The target was a Wzt C-terminal domain-containing protein from Actinomycetota, possibly a single domain of it: MDGGRRYMAGDIVRAELVLEHAANLSRIFVAFSHERDPLTELYFEATHFPAEGNERTADGTRRSRVLLEAPVPPETVPGVYALDRVNVFSVGGKLSRLREGGLAGVSGASFEVVEEPAEPPTVAGLEFLA

The starting binder was a nanobody of 126 residues: EVQLVESGGGLVQAGDSLRLSCTASGRTFSISAMAWFRQAPGKEREFVSVILLESGKTDYADSVRGRFSISADSAKNTVYLQMNSLKPEDTAVYYCAVRVRKSGLRVHEEKYYDHWGQGTQVTVSS

In silico complex, binder last:
């Protein structure tokens, strides 16, 4: 599935990361990099971990679904952000840095940040509540 | 707070090399980028080089590309700037700067750097 979604500053980016792992996990850090300015990066950390009850694979490892959810920060540079790396921390303190070939299973993972629209708001009404 | 200490400046001849270092201390656990800026007499402060600490990605101003090299020891929160083939126009006060817990921002703009060192003078005579 192609992930060509569009966001502006303040929108919530939501994505589900699927991992196969043997160790219990304590933290996941994810970086997306701007395709035309690779040092401009957006970072996500897992807020719920694992996302739901996990099932063992045939090899006895676990398969976890992890929610990535964060707002696009103010002044984020517009453009396409592609998945650059995933860092997975185990409870035992091990760090796995997944990038390039280690991310082959996540083909085309990207999203676009667009400029905030210039149109000013208007007031459509006011209602007092009881 | 974060404190930055630069060292390695001095007076050298054109063509010489110098190595600057900058060590961050204090609440350093969230530093995402360390950079060098410089300010020559009568000029605005300008970007020189940056390194992203987690990824190791680097960039350089065009005026120094190929001559300067930035590296980091992230375990020590220290960045180095190796300056080779120095020219008189490299004469400036060199500042170390850090960016903490920011994403989505351009790395070349000084306004996005949260903490600054006191500067170290580099003078290149012809």
């Amino acid at each position: 599935m192609d992930g060509g979604r569009r966001y502006m500053a303040g929108d919530i980016v939501r994505a589900e990361l699927v991992l196969e792992h043997a160790a219990n996990l304590s933290r996941i850090f994810v970086a997306f990099s701007h395709e035309r300015d690779p040092l401009t990066e957006l970072y996500f950390e897992a807020t719920h971990f694992p996302a739901e009850g996990n099932e063992r694979t045939a090899d006895g490892t676990r398969r976890s679904r992890v929610l990535l959810e964060a707002p696009v920060p103010p002044e984020t540079v517009p453009g396409v952000y592609a998945l650059d790396r995933v860092n997975v921390f185990s409870v035992g303190g091990k760090l796995s840095r997944l990038r390039e070939g280690g991310l082959a299973g996540v083909s085309g993972a990207s999203f676009e940040v667009v400029e905030e629209p210039a149109e000013p708001p208007t007031v459509a009404g006011l209602e007092f509540l009881a | 707070e974060v404190q930055l200490v630069e060292s390695g400046g001095g007076l050298v001849q054109a063509g010489d090399s110098l190595r600057l270092s900058c060590t961050a201390s204090g609440r350093t656990f969230s530093i995402s980028a360390m950079a060098w800026f410089r300010q020559a007499p009568g000029k605005e402060r300008e970007f020189v080089s940056v390194i992203l600490l987690e990824s190791g990605k680097t960039d350089y101003a065009d005026s120094v590309r190929g001559r300067f090299s930035i590296s980091a020891d992230s375990a020590k929160n220290t960045v180095y700037l190796q300056m080779n083939s120095l020219k008189p126009e490299d004469t400036a006060v060199y500042y170390c700067a850090v960016r903490v817990r920011k994403s989505g921002l351009r790395v070349h703009e000084e306004k996005y750097y949260d903490h600054w060192g006191q500067g170290t003078q580099v003078t290149v005579s012809s």

The site on the target combined strand residues, including Glu41, Tyr43, Asp84, Arg85, Asn87 and Arg97, with loops spanning Asp37 to Thr40 and Pro73 to Val77. The nanobody approached it with two of its binding loops, CDR2 and CDR3. Residues are numbered sequentially along each chain, not by an antibody scheme. All structures and binding effects described here were computed, and none is an experimental finding.

The first design introduced p.Leu52Ile + p.Ser55Val into CDR2. Predicted binding deteriorated sharply from that of the starting nanobody, which remained the running best. Binder Ile52 rested against target Leu39, as leucine had, while Val55 packed against target Arg85, which serine had only grazed. These contacts do not explain so large a loss. Both new side chains branch close to the backbone and may have suited the loop poorly, but their effects could not be separated.

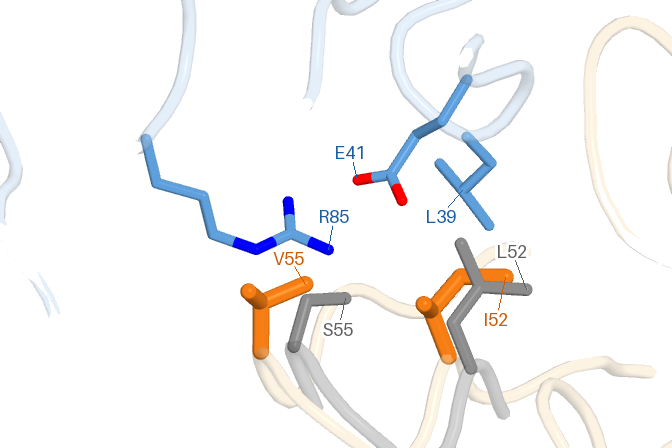
The edits p.Leu52Ile + p.Ser55Val beside target Leu39, Glu41 and Arg85, with old side chains in gray, new ones in orange and target residues in blue. In every panel, a dashed line is a polar contact in that particular model; the text goes by what most predictions agree on, which may be fewer bonds.

The p.Lys57Tyr variant was compared with the running best, and its computed binding was judged far worse. Binder Lys57 had formed salt bridges with target Glu41 and Asp84, hydrogen-bonded to the backbone of Pro38 and lain against Leu39. The variant could not be placed reliably on the target, so its contacts were unknown. A neutral aromatic ring probably could not replace a flexible, positively charged side chain beside two carboxylates.

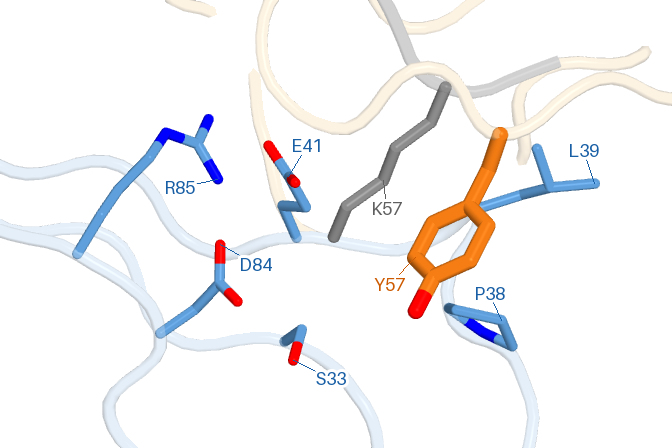
The edit p.Lys57Tyr with target Pro38, Leu39, Glu41 and Asp84.

For p.Ser103Val, in CDR3, predicted affinity showed no real departure from the running best, and the edit was not kept. Binder Ser103 had touched target Leu42 and Tyr43. Valine retained only Leu42, while binder Glu54 picked up a contact with Tyr43. At this stage position 103 seemed to supply modest packing, which either small residue could provide.

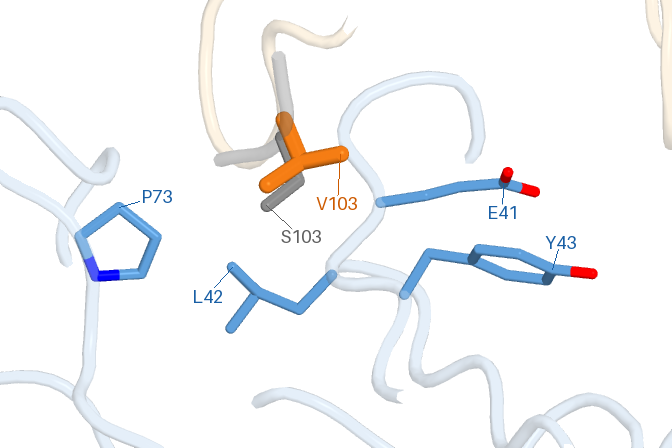
The edit p.Ser103Val with target Glu41, Leu42, Tyr43 and Pro73.

The binder bearing p.Lys102Pro + p.Arg106Pro was predicted to engage the target less tightly than the running best did. Its Pro102 reached target Pro73, and its Pro106 preserved the contact that arginine had made with target Val77. Between them, however, binder Ser103 lost its packing against target Leu42 and Tyr43. Proline restricts backbone geometry, so one or both edits may have bent CDR3 away from that strand.

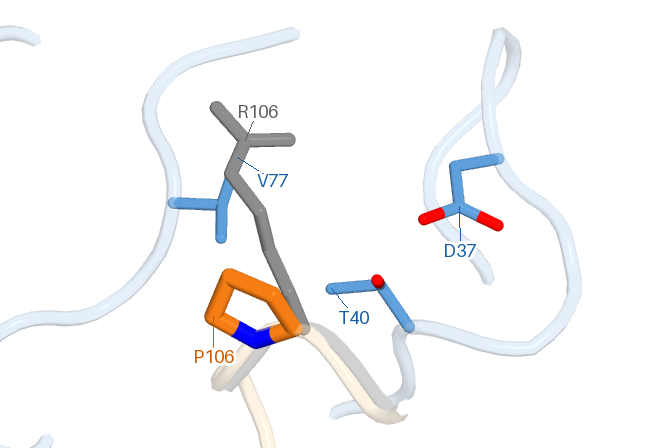
The edit p.Arg106Pro with target Asp37, Thr40 and Val77.

In the calculations, p.Ser55Asn + p.Val107Gly appeared to compromise binding severely. Binder Ser55 had made only glancing contacts, whereas Val107 had leaned on target Leu39. No dependable arrangement of the new complex emerged. Glycine would remove a hydrophobic contact and loosen CDR3, and asparagine might crowd CDR2, but either explanation was conjecture.

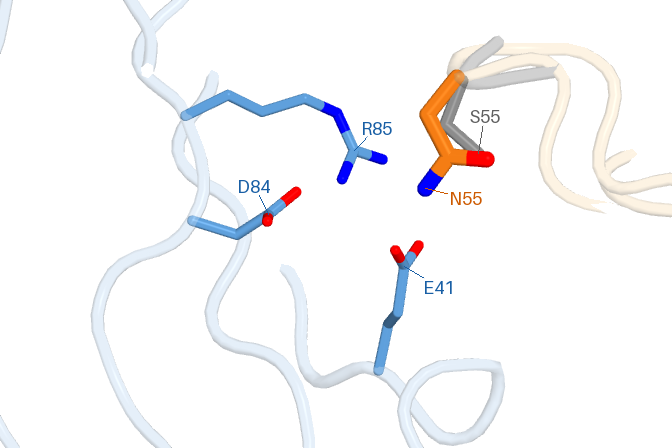
The edit p.Ser55Asn, with the variant laid onto the earlier design's pose, near target Glu41, Asp84 and Arg85.

Modelled binding after p.Lys102Arg was about the same, and lysine was retained. Both side chains merely brushed target Tyr43. Exchanging one long, positive residue for another at the margin of the site apparently gave the target little to distinguish.

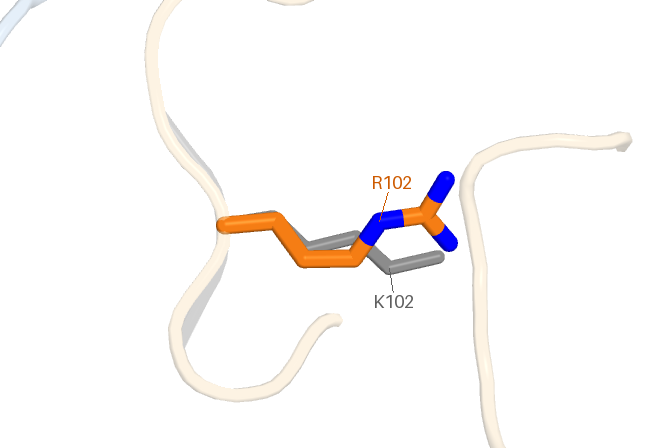
The edit p.Lys102Arg, with no target residue near enough to be drawn.

With p.Glu54Asp, predicted binding improved, and this design became the running best. Binder Glu54 had formed salt bridges with target Arg85 and Arg97 and a hydrogen bond with Asn87. Aspartate kept all of these and added a backbone hydrogen bond with Arg97, although it gave up packing against target Phe29 and Arg85. Being one methylene group shorter, it may have delivered the same charge with less flexibility while letting the loop settle closer. A conservative edit can thus alter the geometry of an interaction while preserving its chemistry.

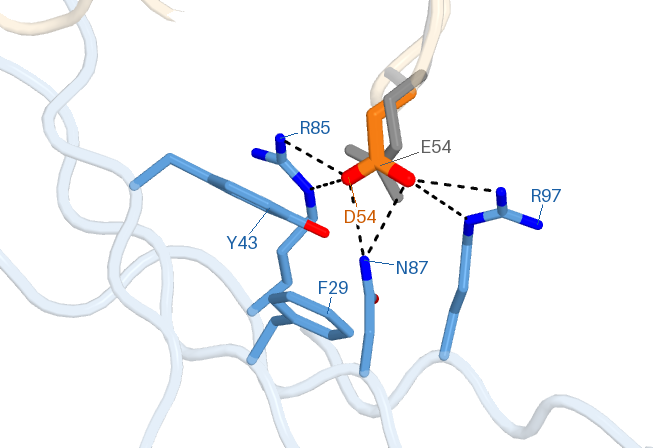
The edit p.Glu54Asp with target Phe29, Arg85, Asn87 and Arg97.

The p.Val50Pro + p.Asp59Ser variant was assessed against this new running best, and its computed binding was judged roughly equivalent. Binder position 50 scarcely reached target Leu39 before or after, and Ser59 lay against that leucine much as Asp59 had. The charge at position 59 had no salt-bridge partner on the target, which may explain why it seemed dispensable. Neither edit was carried forward.

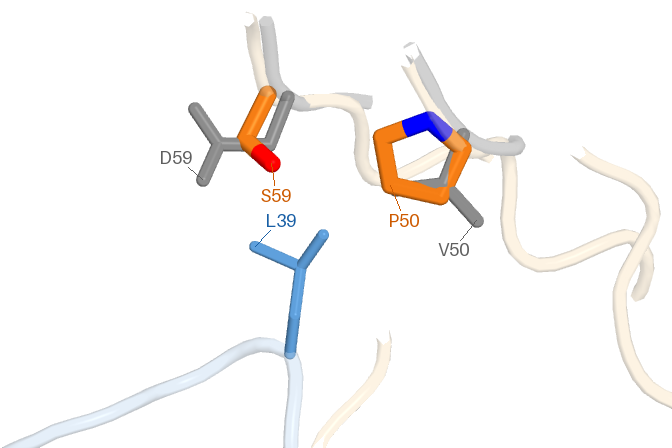
The edits p.Val50Pro + p.Asp59Ser with target Leu39.

For p.Lys57Ile + p.Gly104Leu, predicted affinity showed a steep decline from the running best. Binder Ile57 packed against target Pro38 and Leu39 but could not form lysine's salt bridges. Binder Gly104 had made backbone-to-backbone hydrogen bonds with target Glu41 and Val77, and leucine made neither. The nanobody shifted, and its Arg106 lost contact with target Asp37 and Val77. Glycine probably allowed a close approach that leucine obstructed, although the missing charge at position 57 could also account for the decline.

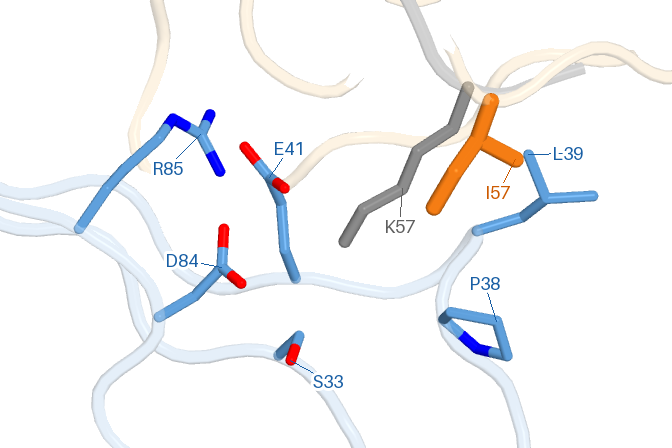
The edit p.Lys57Ile with target Pro38, Leu39, Glu41 and Asp84.

The binder bearing p.Asp54Asn + p.Asp59Glu was expected to hold the target far less tightly than the running best did. Its Glu59 still touched target Leu39. Its Asn54, however, lay against target Tyr43, without the former bonds to Arg85, Arg97 and Asn87. Asparagine resembles aspartate in size but is neutral, so lost charge pairing was the likeliest cause, though the accompanying edit could not be excluded.

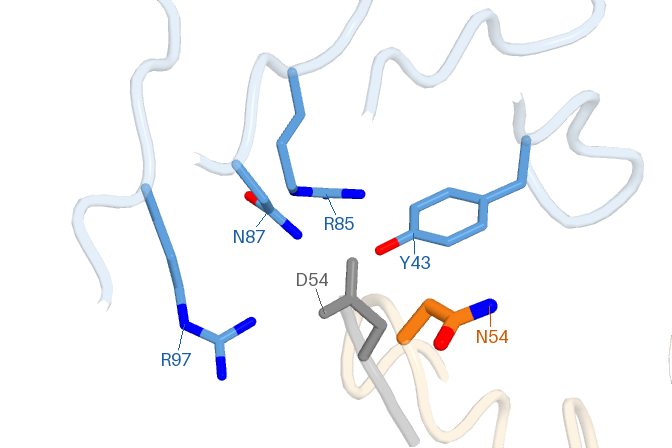
The edit p.Asp54Asn with target Tyr43, Arg85, Asn87 and Arg97.

According to the model, p.Lys57His + p.Gly104His appeared to weaken binding greatly. Binder His57 touched only target Pro38, and the salt bridges to Glu41 and Asp84 were gone. Binder His104 kept the backbone bond to target Glu41 but lost the one to Val77, and the salt bridge from binder Arg106 to target Asp37 also disappeared. Histidine is shorter than lysine, mostly uncharged at neutral pH and much bulkier than glycine, so it may have been a poor match at both positions.

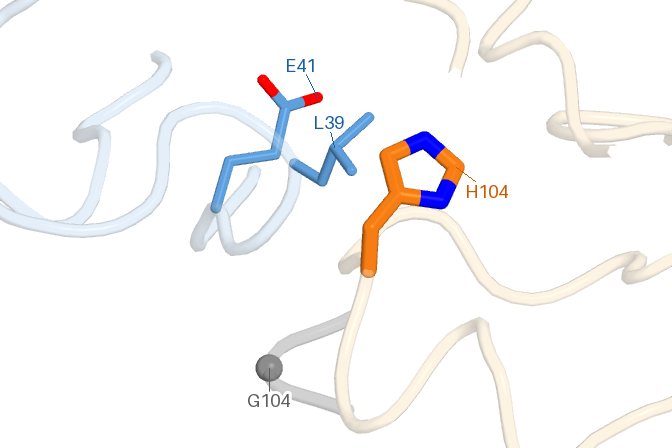
The edit p.Gly104His, with the old binder laid onto the new pose, beside target Leu39 and Glu41.

Predicted binding after p.Thr58Ile + p.Leu105Arg was stronger, and both edits joined p.Glu54Asp in the running best. Binder position 58 only skimmed target Leu39 with either side chain. Binder Leu105 had rested against target Glu75, whereas arginine hydrogen-bonded to the backbone of target Pro74. Nearby, binder Ser103 exchanged packing on target Leu42 for a hydrogen bond to the backbone of Glu41. A long hydrogen-bond donor plausibly suited the target loop better than leucine did, but neither edit was tested alone.

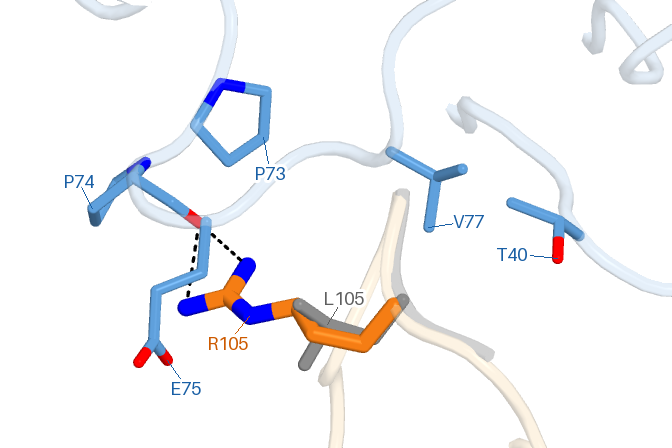
The edit p.Leu105Arg with target Pro73, Pro74, Glu75 and Val77.

With p.Ser32Val + p.Ser103Val, computed binding deteriorated. Binder position 32, in CDR1, had no consistent contact with the target in either form. Binder Ser103 by now hydrogen-bonded to the backbone of target Glu41 and Tyr43, and valine, lacking a hydroxyl group, only grazed Glu41. The same edit had been neutral when serine merely packed, which suggests that its cost depended on the surrounding interface. An indirect effect of binder Val32 remained possible.

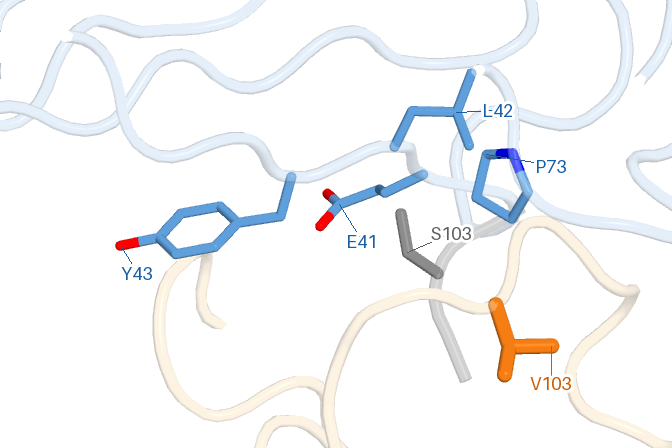
The edit p.Ser103Val beside target Glu41, Leu42, Tyr43 and Pro73.

The p.Ile31Asn + p.Lys57Arg variant was set against the running best, and its predicted binding was judged about equal, so it was not adopted. In CDR1, binder Asn31 and Ser30 gained contacts with target Tyr43, while binder Asp54 lost its backbone bond with target Arg97. Binder Arg57 gave up the hydrogen bond to target Pro38 but preserved the salt bridges with Glu41 and Asp84. This supported the inference that position 57 needed a long, positive side chain, although the CDR1 gains might have masked a cost.

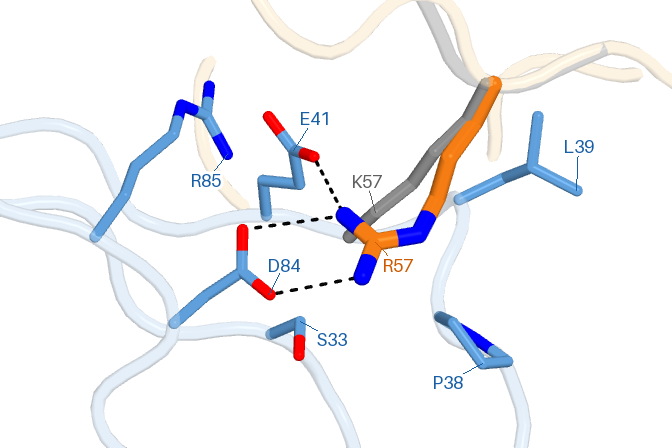
The edit p.Lys57Arg with target Pro38, Leu39, Glu41 and Asp84.

For p.Asp54Thr, predicted affinity fell far below that of the running best. Threonine hydrogen-bonded to target Glu41, packed against Tyr43 and made a backbone bond with Arg85. The salt bridges to target Arg85 and Arg97 were lost, as was the bond to Asn87. Because this edit stood alone, it gave the clearest indication that new neutral contacts did not compensate for removing the carboxylate.

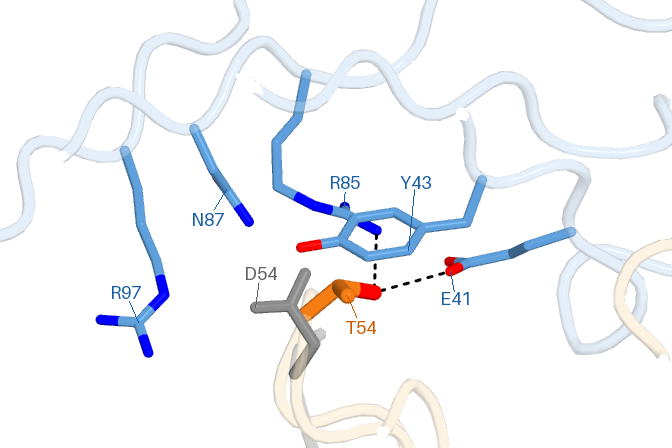
The edit p.Asp54Thr with target Glu41, Tyr43, Arg85, Asn87 and Arg97.

The binder bearing p.Lys57Met + p.Arg105Asn was modelled as engaging the target much less tightly than the running best did. Methionine approaches lysine in length but has no charge, and it touched only target Pro38. The shorter asparagine lost the bond to target Pro74 and made only faint contacts along that loop. Binder Ser103 also lost its hydrogen bonds to the target backbone. Both CDRs had shed polar interactions, so either edit could have contributed.

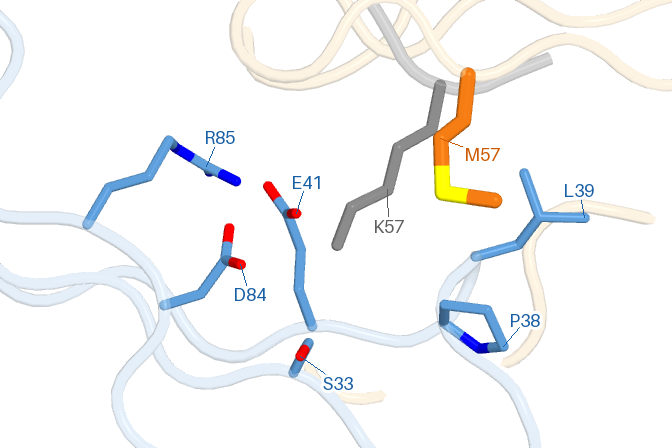
The edit p.Lys57Met with target Pro38, Leu39, Glu41 and Asp84.

In the prediction, p.Ser103Arg appeared to compromise binding. Serine's hydrogen bonds to the backbone of target Glu41 and Tyr43 gave way to marginal contacts with that strand and with target Pro73 and Thr76. Arginine is rich in hydrogen-bond donors, but they probably lay too far out along its side chain to serve a backbone so close at hand.

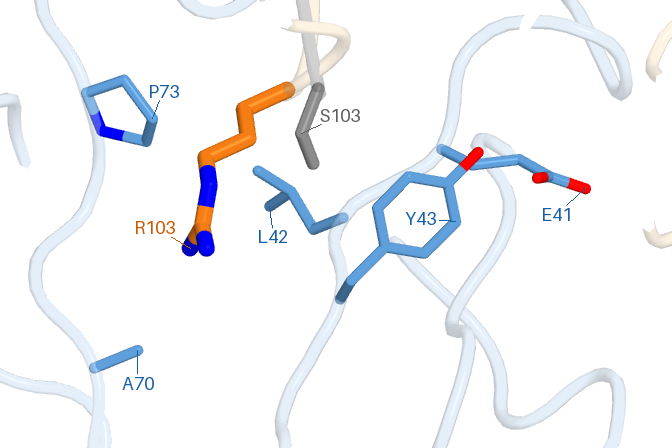
The edit p.Ser103Arg with target Glu41, Leu42, Tyr43 and Pro73.

The best design overall carried p.Glu54Asp + p.Thr58Ile + p.Leu105Arg. It was predicted to bind better than the starting nanobody, and its interface was modelled with confidence.

Its sequence was: EVQLVESGGGLVQAGDSLRLSCTASGRTFSISAMAWFRQAPGKEREFVSVILLDSGKIDYADSVRGRFSISADSAKNTVYLQMNSLKPEDTAVYYCAVRVRKSGRRVHEEKYYDHWGQGTQVTVSS

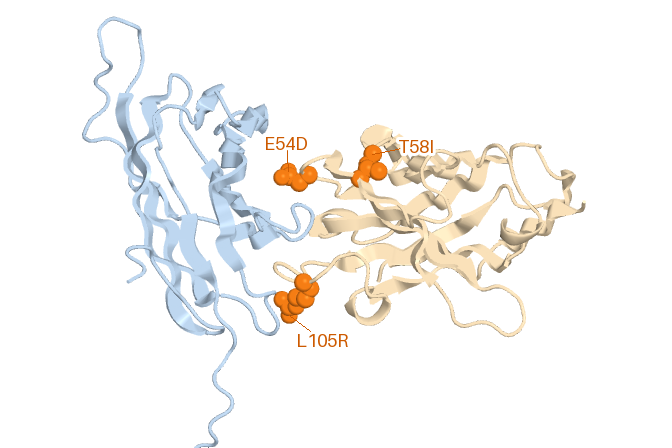
The whole final complex, with the target in pale blue, the binder in pale orange and the side chains that differ from the start as orange spheres.

Taken together, the predictions favored a binder with two opposite charges in CDR2. Position 54 called for a carboxylate facing target Arg85 and Arg97, with aspartate preferred to glutamate. Position 57 called for lysine, or possibly arginine, to reach target Glu41 and Asp84. Beside these, binder Leu52 and Val107 supplied hydrophobic packing around target Leu39, although neither was tested alone.

In CDR3, the predictions favored small residues where the chains ran close: serine at 103 and glycine at 104, both hydrogen-bonded to the target backbone. Arginine at 105, introduced together with isoleucine at 58, reached the backbone of target Pro74, and binder Arg106 paired with target Asp37. The changes to avoid were neutral residues at 54 or 57 and a long side chain at 103. On the weaker evidence of paired edits, the predictions also disfavored bulk at 104, prolines at 102 and 106, and glycine at 107.